# Editing a nanobody against a DUF3887 domain-containing protein

The target is a DUF3887 domain-containing protein from Anaerolineaceae.

Target sequence: MKQKILLLLFFLFLTACQSKTTEVPEDIQSISQPMAENILTSLLNDDYTSFQRDFSEKMLSAIDESTFTSIQQSIFNTLGEYQDLTYQQTTLEDGYLVSYYAIQFSGGKLSMRLVLAPEAPYQVEGFWFPDFPTE

Starting nanobody, numbered sequentially along the chain: EVQLVESGGGLVQAGESLRLSCAASGSISDAKEAGWYRQPPGKQREGVAAIMWYGVAFYAESVKGRFAISKANAKNTVYLQMNSLRPEDTAVYYCKVEKIAGAYWGQGTQVTVSS

Structure prediction before any mutation:
Amino acid sequence: MKQKILLLLFFLFLTACQSKTTEVPEDIQSISQPMAENILTSLLNDDYTSFQRDFSEKMLSAIDESTFTSIQQSIFNTLGEYQDLTYQQTTLEDGYLVSYYAIQFSGGKLSMRLVLAPEAPYQVEGFWFPDFPTE
Amino acid sequence: EVQLVESGGGLVQAGESLRLSCAASGSISDAKEAGWYRQPPGKQREGVAAIMWYGVAFYAESVKGRFAISKANAKNTVYLQMNSLRPEDTAVYYCKVEKIAGAYWGQGTQVTVSS
């Protein structure tokens, strides 16, 4: 009886302390692509409410409506209108899932980094264009 | 991991200009923002300027119109042009680069503005 209790407690501690293996889900494109499309179409269509759809609480606090407008205007003035996206890859970076998309704008093409939480529901923790023109 | 090294500080008279540089040991193209902070003597560190990945800059009210932040992606370098310097701009100036995992800081460069 004591030995069964010890084995049960040891098993419970092992399972409680065991973290999930963190790797890129095989279906990550089907998860992240609608999120990227929603962000880009919301910026194009001036839809701040839809823009926030997949955001984590931290991300909701980071991008208020005035910031959304600033991003929207900067993209339009520099790159023009969003046209299309193409999935490139997803990596694990500093404990996050980072999905890369090639984004076609009317005025140019850039890579987008879409940063997701590593576990379901994979909320958006950030996005940006690393090589955004600095004219 | 990125190391940041500030340079361009020194002793100047009020009304003069300085240009600070922040050299990164690696790429900063994956940073969401870069900025400058300062710590005046006996005071806490405060924000001075930031430039976002989308090119928009933000400034503390006390430096608007006098300071300009910029970055050169090809050189992995962030700049702070400081014009019309005042004695109250005297501080240690720190470069900051913020990535997904958190912030990286330089060691600072001293700026001293004499009246």

All structures and binding outcomes here are computed predictions, not laboratory measurements.

## A101P

The binder's A101, in CDR3, rests against target D94. What happens when proline takes its place?

The predicted effect is positive, and this design becomes the current lead. P101 touches target E93, Y96 and V115 as well as D94. Binder D30 now meets target P130, and binder I100 gains a backbone hydrogen bond to target R113. In exchange, I100 leaves target Y96 and binder W53 leaves target F127. Proline's ring probably stiffens the loop while covering more of this partly nonpolar patch.

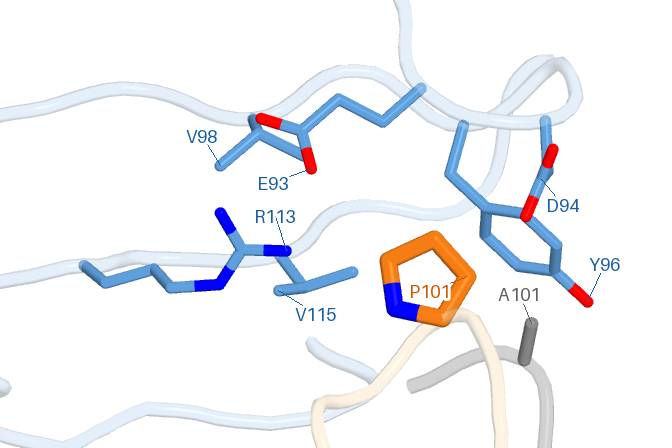
A101P near target E93, D94, Y96 and V115, with the old side chain gray, the new one orange and the target's residues blue. In every panel, a dashed line is a polar contact in that particular model; the discussion ignores those that don't recur across predictions.

## K99Y and P101I

Binder K99 only grazes target R113 and W128, while P101 lies against target E93, D94, Y96 and V115. How do tyrosine at 99 and isoleucine at 101 fare?

The predicted effect is strongly negative, so both edits are dropped. The binder can no longer be placed reliably, leaving no new contacts to read. Losing proline's rigidity may matter, but so may the tyrosine's bulk.

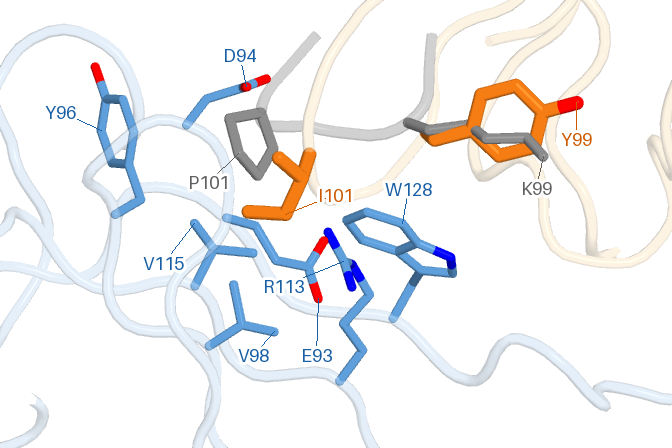
P101I and K99Y, overlaid on the earlier pose, near target Y96, R113 and W128.

## K99I, I100V and P101Q

Between those same binder residues sits I100, which touches target V115 and W128 and has a backbone hydrogen bond to R113. What if K99 becomes isoleucine, I100 valine and P101 glutamine?

This design has a large negative predicted effect and no dependable binding geometry. Valine has less reach and glutamine leaves the backbone freer, which could loosen CDR3, though no single edit can be blamed.

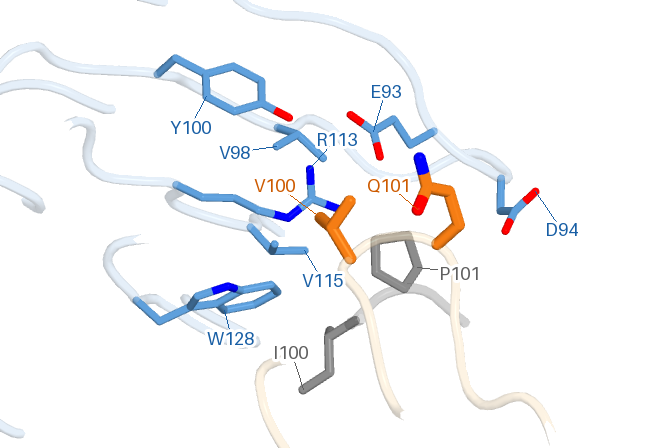
P101Q and I100V, overlaid on the earlier pose, near target E93, V115 and W128.

## S29W, K32I and V56S

In the binder's CDR1, S29 brushes target P130 and K32 leans on target W128. In CDR2, V56 just reaches target S74. What do tryptophan at 29, isoleucine at 32 and serine at 56 do?

Together their predicted effect is sharply negative, and the binder's position becomes uncertain. K32 has the firmest contact to lose, making its edit a plausible cause, but the others may contribute.

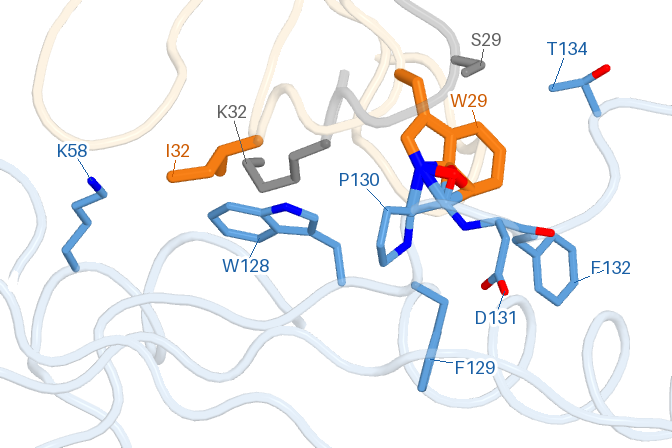
S29W and K32I near target W128, P130 and F132.

## Y54M

Binder Y54, in CDR2, lies along a target helix at S70, I71 and S74, with a backbone hydrogen bond to S74. What follows if it becomes methionine?

A large negative predicted effect follows, with no convincing pose. This edit stands alone, so position 54 is clearly sensitive. A flexible chain probably cannot reproduce the fit of a flat ring with a polar edge.

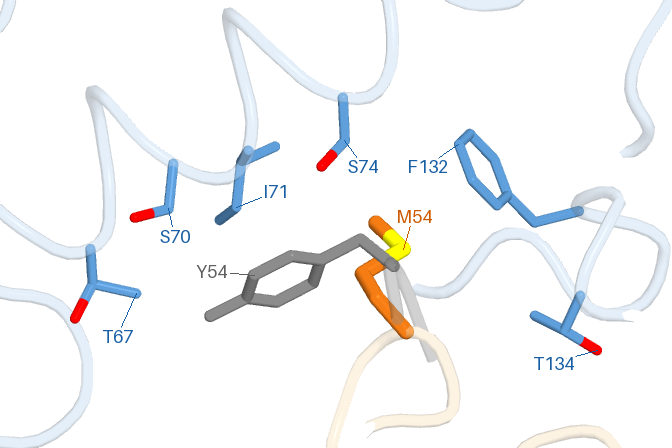
Y54M near target S70, I71 and S74.

## K32Y

Binder K32 rests on target W128. How does a tyrosine compare with lysine beside that aromatic ring?

The predicted effect is strongly negative, and the complex has no reliable arrangement. Lysine can lay its slender chain along a tryptophan and bring a positive charge near the ring. Tyrosine is broader and uncharged, which may explain the loss.

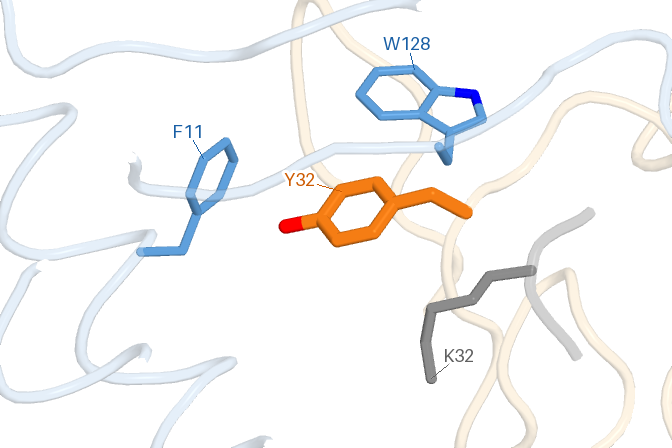
K32Y with target F11 and W128.

## Y54F and P101S

Binder Y54 touches target S70, I71 and S74, and binder P101 covers the patch around target Y96. What if phenylalanine replaces the first and serine the second?

The pair is markedly negative in its predicted effect, and no trustworthy contacts emerge. Phenylalanine keeps the ring but lacks the hydroxyl, while serine gives up proline's constraint. Either change, or both, could be responsible.

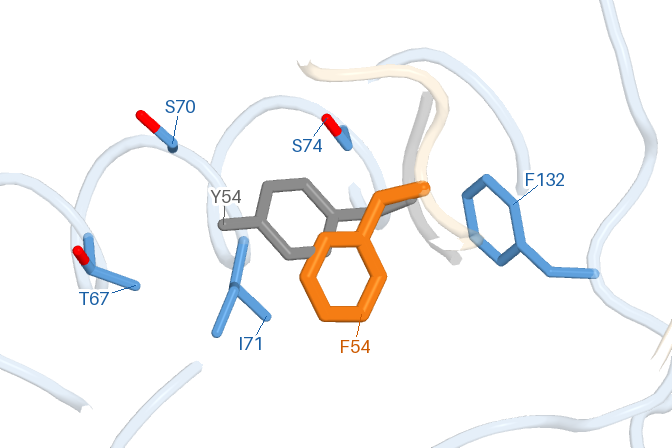
Y54F, overlaid on the earlier pose, near target S70, I71 and S74.

## D30G, Y54L and I100V

Binder D30 touches target P130 and has a backbone hydrogen bond to W128. Binder Y54 meets the target helix, and I100 meets target V115 and W128. What comes of glycine, leucine and valine at these respective positions?

The result is a large negative predicted effect, with the pose unresolved. Every CDR loses side-chain bulk at a contact, so several supports may weaken at once.

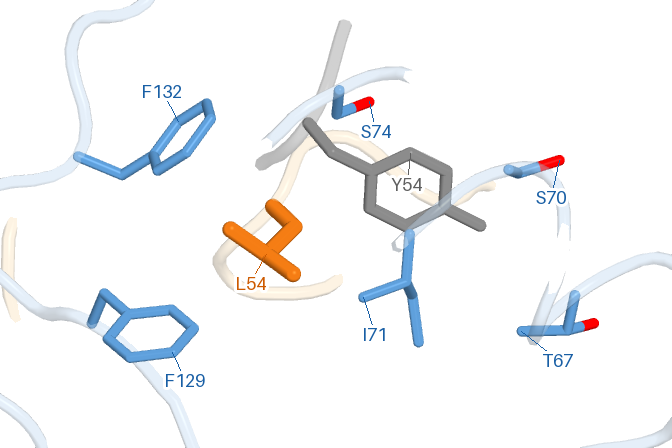
Y54L near target S70, I71, S74 and F132.

## W53Y and Y54G

Binder W53 nestles among target I71, W128, F129 and F132, next to Y54's place on the target helix. How does the design respond to tyrosine at 53 and glycine at 54?

Its predicted effect is heavily negative, and the binder finds no clear placement. A smaller ring beside an absent side chain probably leaves this surface poorly filled, though the edits' shares cannot be separated.

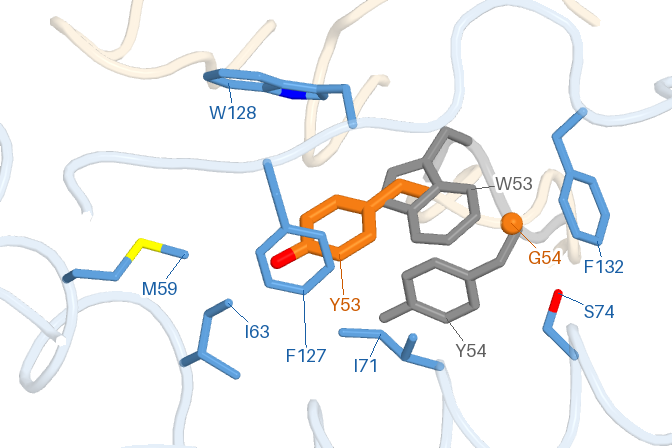
W53Y and Y54G near target I71, S74, W128 and F132.

## K32F and W53L

Binder K32 and W53 both touch target W128, and W53 also reaches target I71, F129 and F132. What happens with phenylalanine at 32 and leucine at 53?

The predicted effect is strongly negative, with no credible pose. Phenylalanine may share the problem of K32Y, and leucine covers less area than tryptophan. Hydrophobicity alone seems insufficient here.

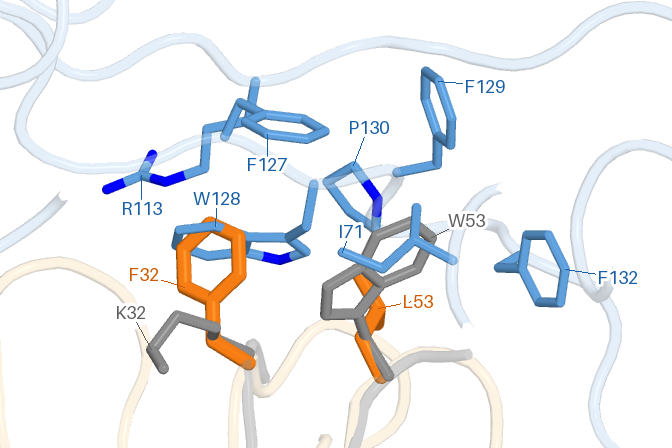
W53L and K32F, overlaid on the earlier pose, near target I71, W128 and F129.

## G55S

Binder G55, in CDR2, makes no lasting contact with the target. Does changing it to serine matter?

It does: the predicted effect is large and negative, and the binding geometry becomes unreliable. Contacts do not explain this. Glycine allows backbone angles that other residues resist, so it may shape the turn that presents binder W53 and Y54.

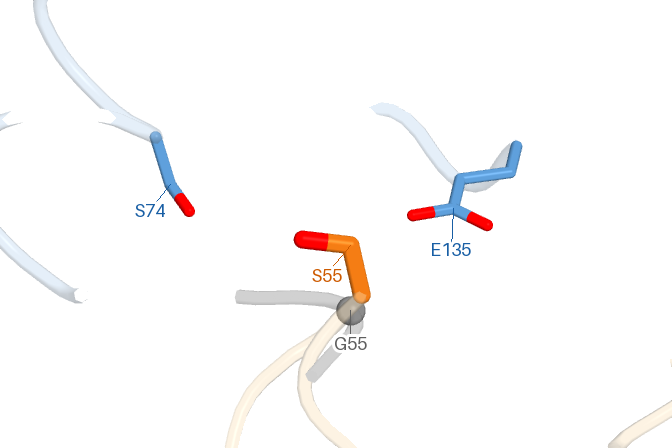
G55S, overlaid on the earlier pose, with target S74 and E135.

## S29F, D30L and I100T

Binder S29 skims target P130, D30 engages target W128 and P130, and I100 engages target R113, V115 and W128. What if they become phenylalanine, leucine and threonine, respectively?

A strongly negative predicted effect, without a dependable pose, leaves the A101P design as the current lead. Threonine brings a hydroxyl to a nonpolar contact, and the greasier CDR1 might change shape, but neither explanation is tested alone.

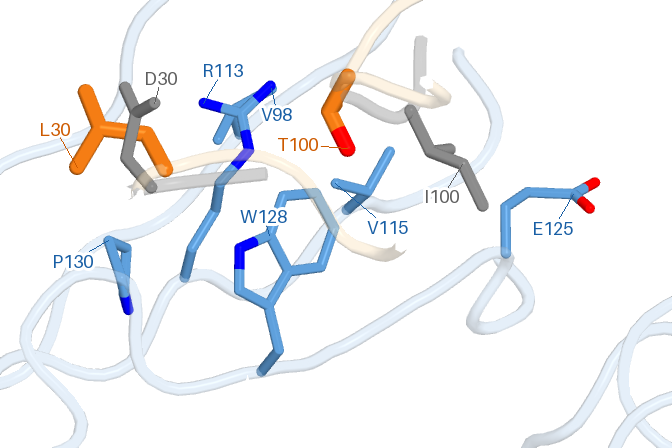
I100T and D30L, overlaid on the earlier pose, near target V115, W128 and P130.

## Y54H and I100L

Binder Y54 sits against target S70, I71 and S74, and I100 against target V115 and W128. What happens with histidine at 54 and leucine at 100?

The predicted effect is positive, and both edits join A101P in the current lead. H54 keeps the helix packing, adds target F132, and trades the backbone hydrogen bond to S74 for a hydrogen bond to S70. L100 keeps isoleucine's contacts, including the backbone bond to target R113, and adds target E125. Nearby, binder M52 settles against target T67 and binder V56 against target S70.

Histidine, like tyrosine, is both aromatic and polar, unlike the methionine, phenylalanine, leucine and glycine tried at 54. That combination may suit a helix face mixing serine and isoleucine. At 100, leucine preserves nonpolar bulk that valine and threonine reduce. Which edit supplies the gain is unknown.

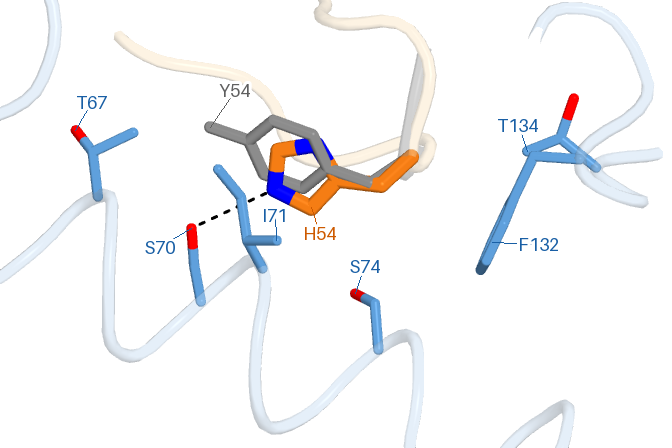
Y54H near target T67, S70, I71, S74 and F132.

## G102N

Binder G102, in CDR3, makes only glancing contact with target D94. What does asparagine do there?

Against the new current lead, its predicted effect is strongly negative, and the edit is set aside. No reliable pose shows whether the amide reaches D94. In this sequence, the loop may struggle to accommodate asparagine.

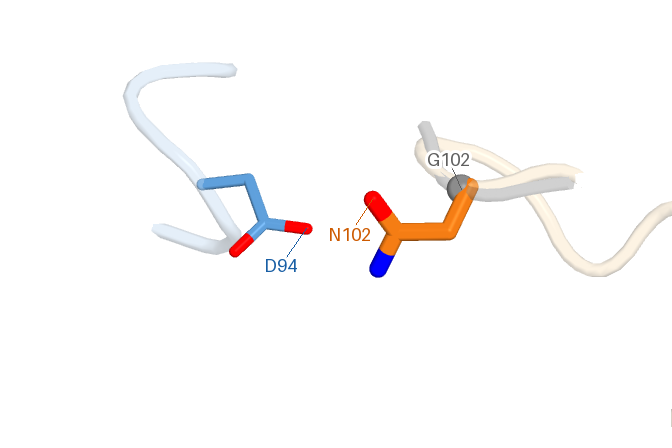
G102N, overlaid on the earlier pose, beside target D94.

## A31V and G102N

Binder A31, in CDR1, lightly touches target W128, much as binder G102 does target D94. What if valine at 31 accompanies asparagine at 102?

Again the predicted effect is large and negative, with the binder's placement in doubt, so the current lead stands. The extra bulk at 31 does not offset G102N, and its own effect remains unknown.

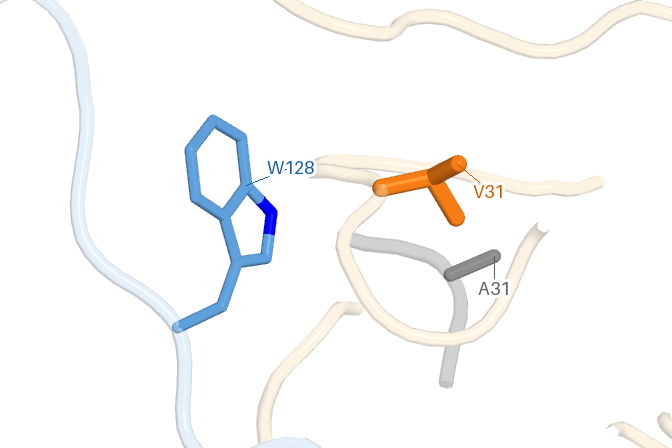
A31V beside target W128.

## A31V, G102N and A103E

Binder A103, in CDR3, has no consistent target contact, while A31 and G102 graze target W128 and D94, respectively. What happens when glutamate at 103 comes with A31V and G102N?

The predicted effect is positive, and all three edits enter the current lead. N102 forms a hydrogen bond to target D94, which binder P101 no longer touches, and binder K99 now rests on target W128. V31 still only brushes W128, and E103 has no steady partner on the target.

Only A103E separates this design from the previous one, so it accounts for the reversal in this background, although its own contacts do not say why. Glutamate may favor a loop shape that turns N102's amide toward the carboxylate of D94. Whether A103E helps alone is untested.

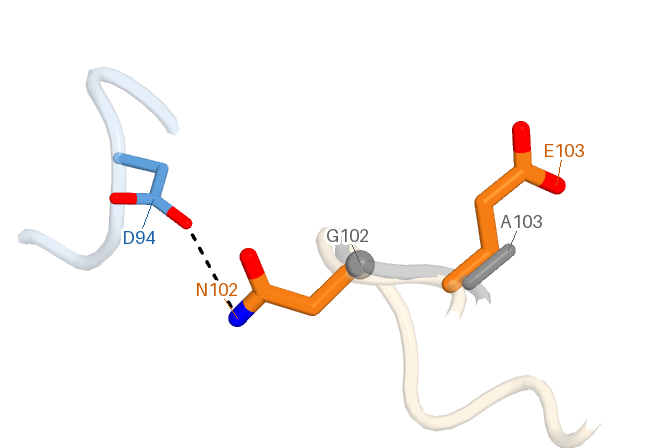
G102N and A103E with target D94.

## A31V, Y54H, I100L, A101P, G102N and A103E together

The best design overall carries these six edits. Relative to the start, their predicted effect is strongly positive, and the interface is modelled with confidence.

Final sequence: EVQLVESGGGLVQAGESLRLSCAASGSISDVKEAGWYRQPPGKQREGVAAIMWHGVAFYAESVKGRFAISKANAKNTVYLQMNSLRPEDTAVYYCKVEKLPNEYWGQGTQVTVSS

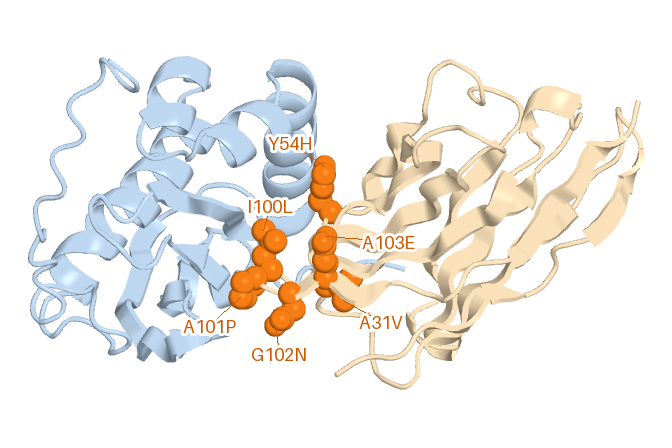
The whole final complex, with the target pale blue, the binder pale orange and side chains that differ from the start as orange spheres.

## What does this target want from a binder?

The predictions favor a binder that gathers all three CDRs around target W128. In CDR1, they favor keeping D30, with its backbone hydrogen bond, and lysine at 32. In CDR2, they favor tryptophan at 53 for the target's hydrophobic cluster, a polar aromatic ring at 54 for the helix around target S70, and glycine at 55.

In CDR3, they favor keeping K99, with a full-sized aliphatic residue such as leucine at 100 and proline at 101 against target E93 and Y96. Asparagine at 102 can bond to target D94, but is favored only in the design that also has E103.

The clearest edits to avoid are K32Y, Y54M, G55S and G102N on its own. Shrinking binder residue 53 or 100, or replacing D30, K99 or P101, also looks unfavorable, although that evidence comes only from combined edits.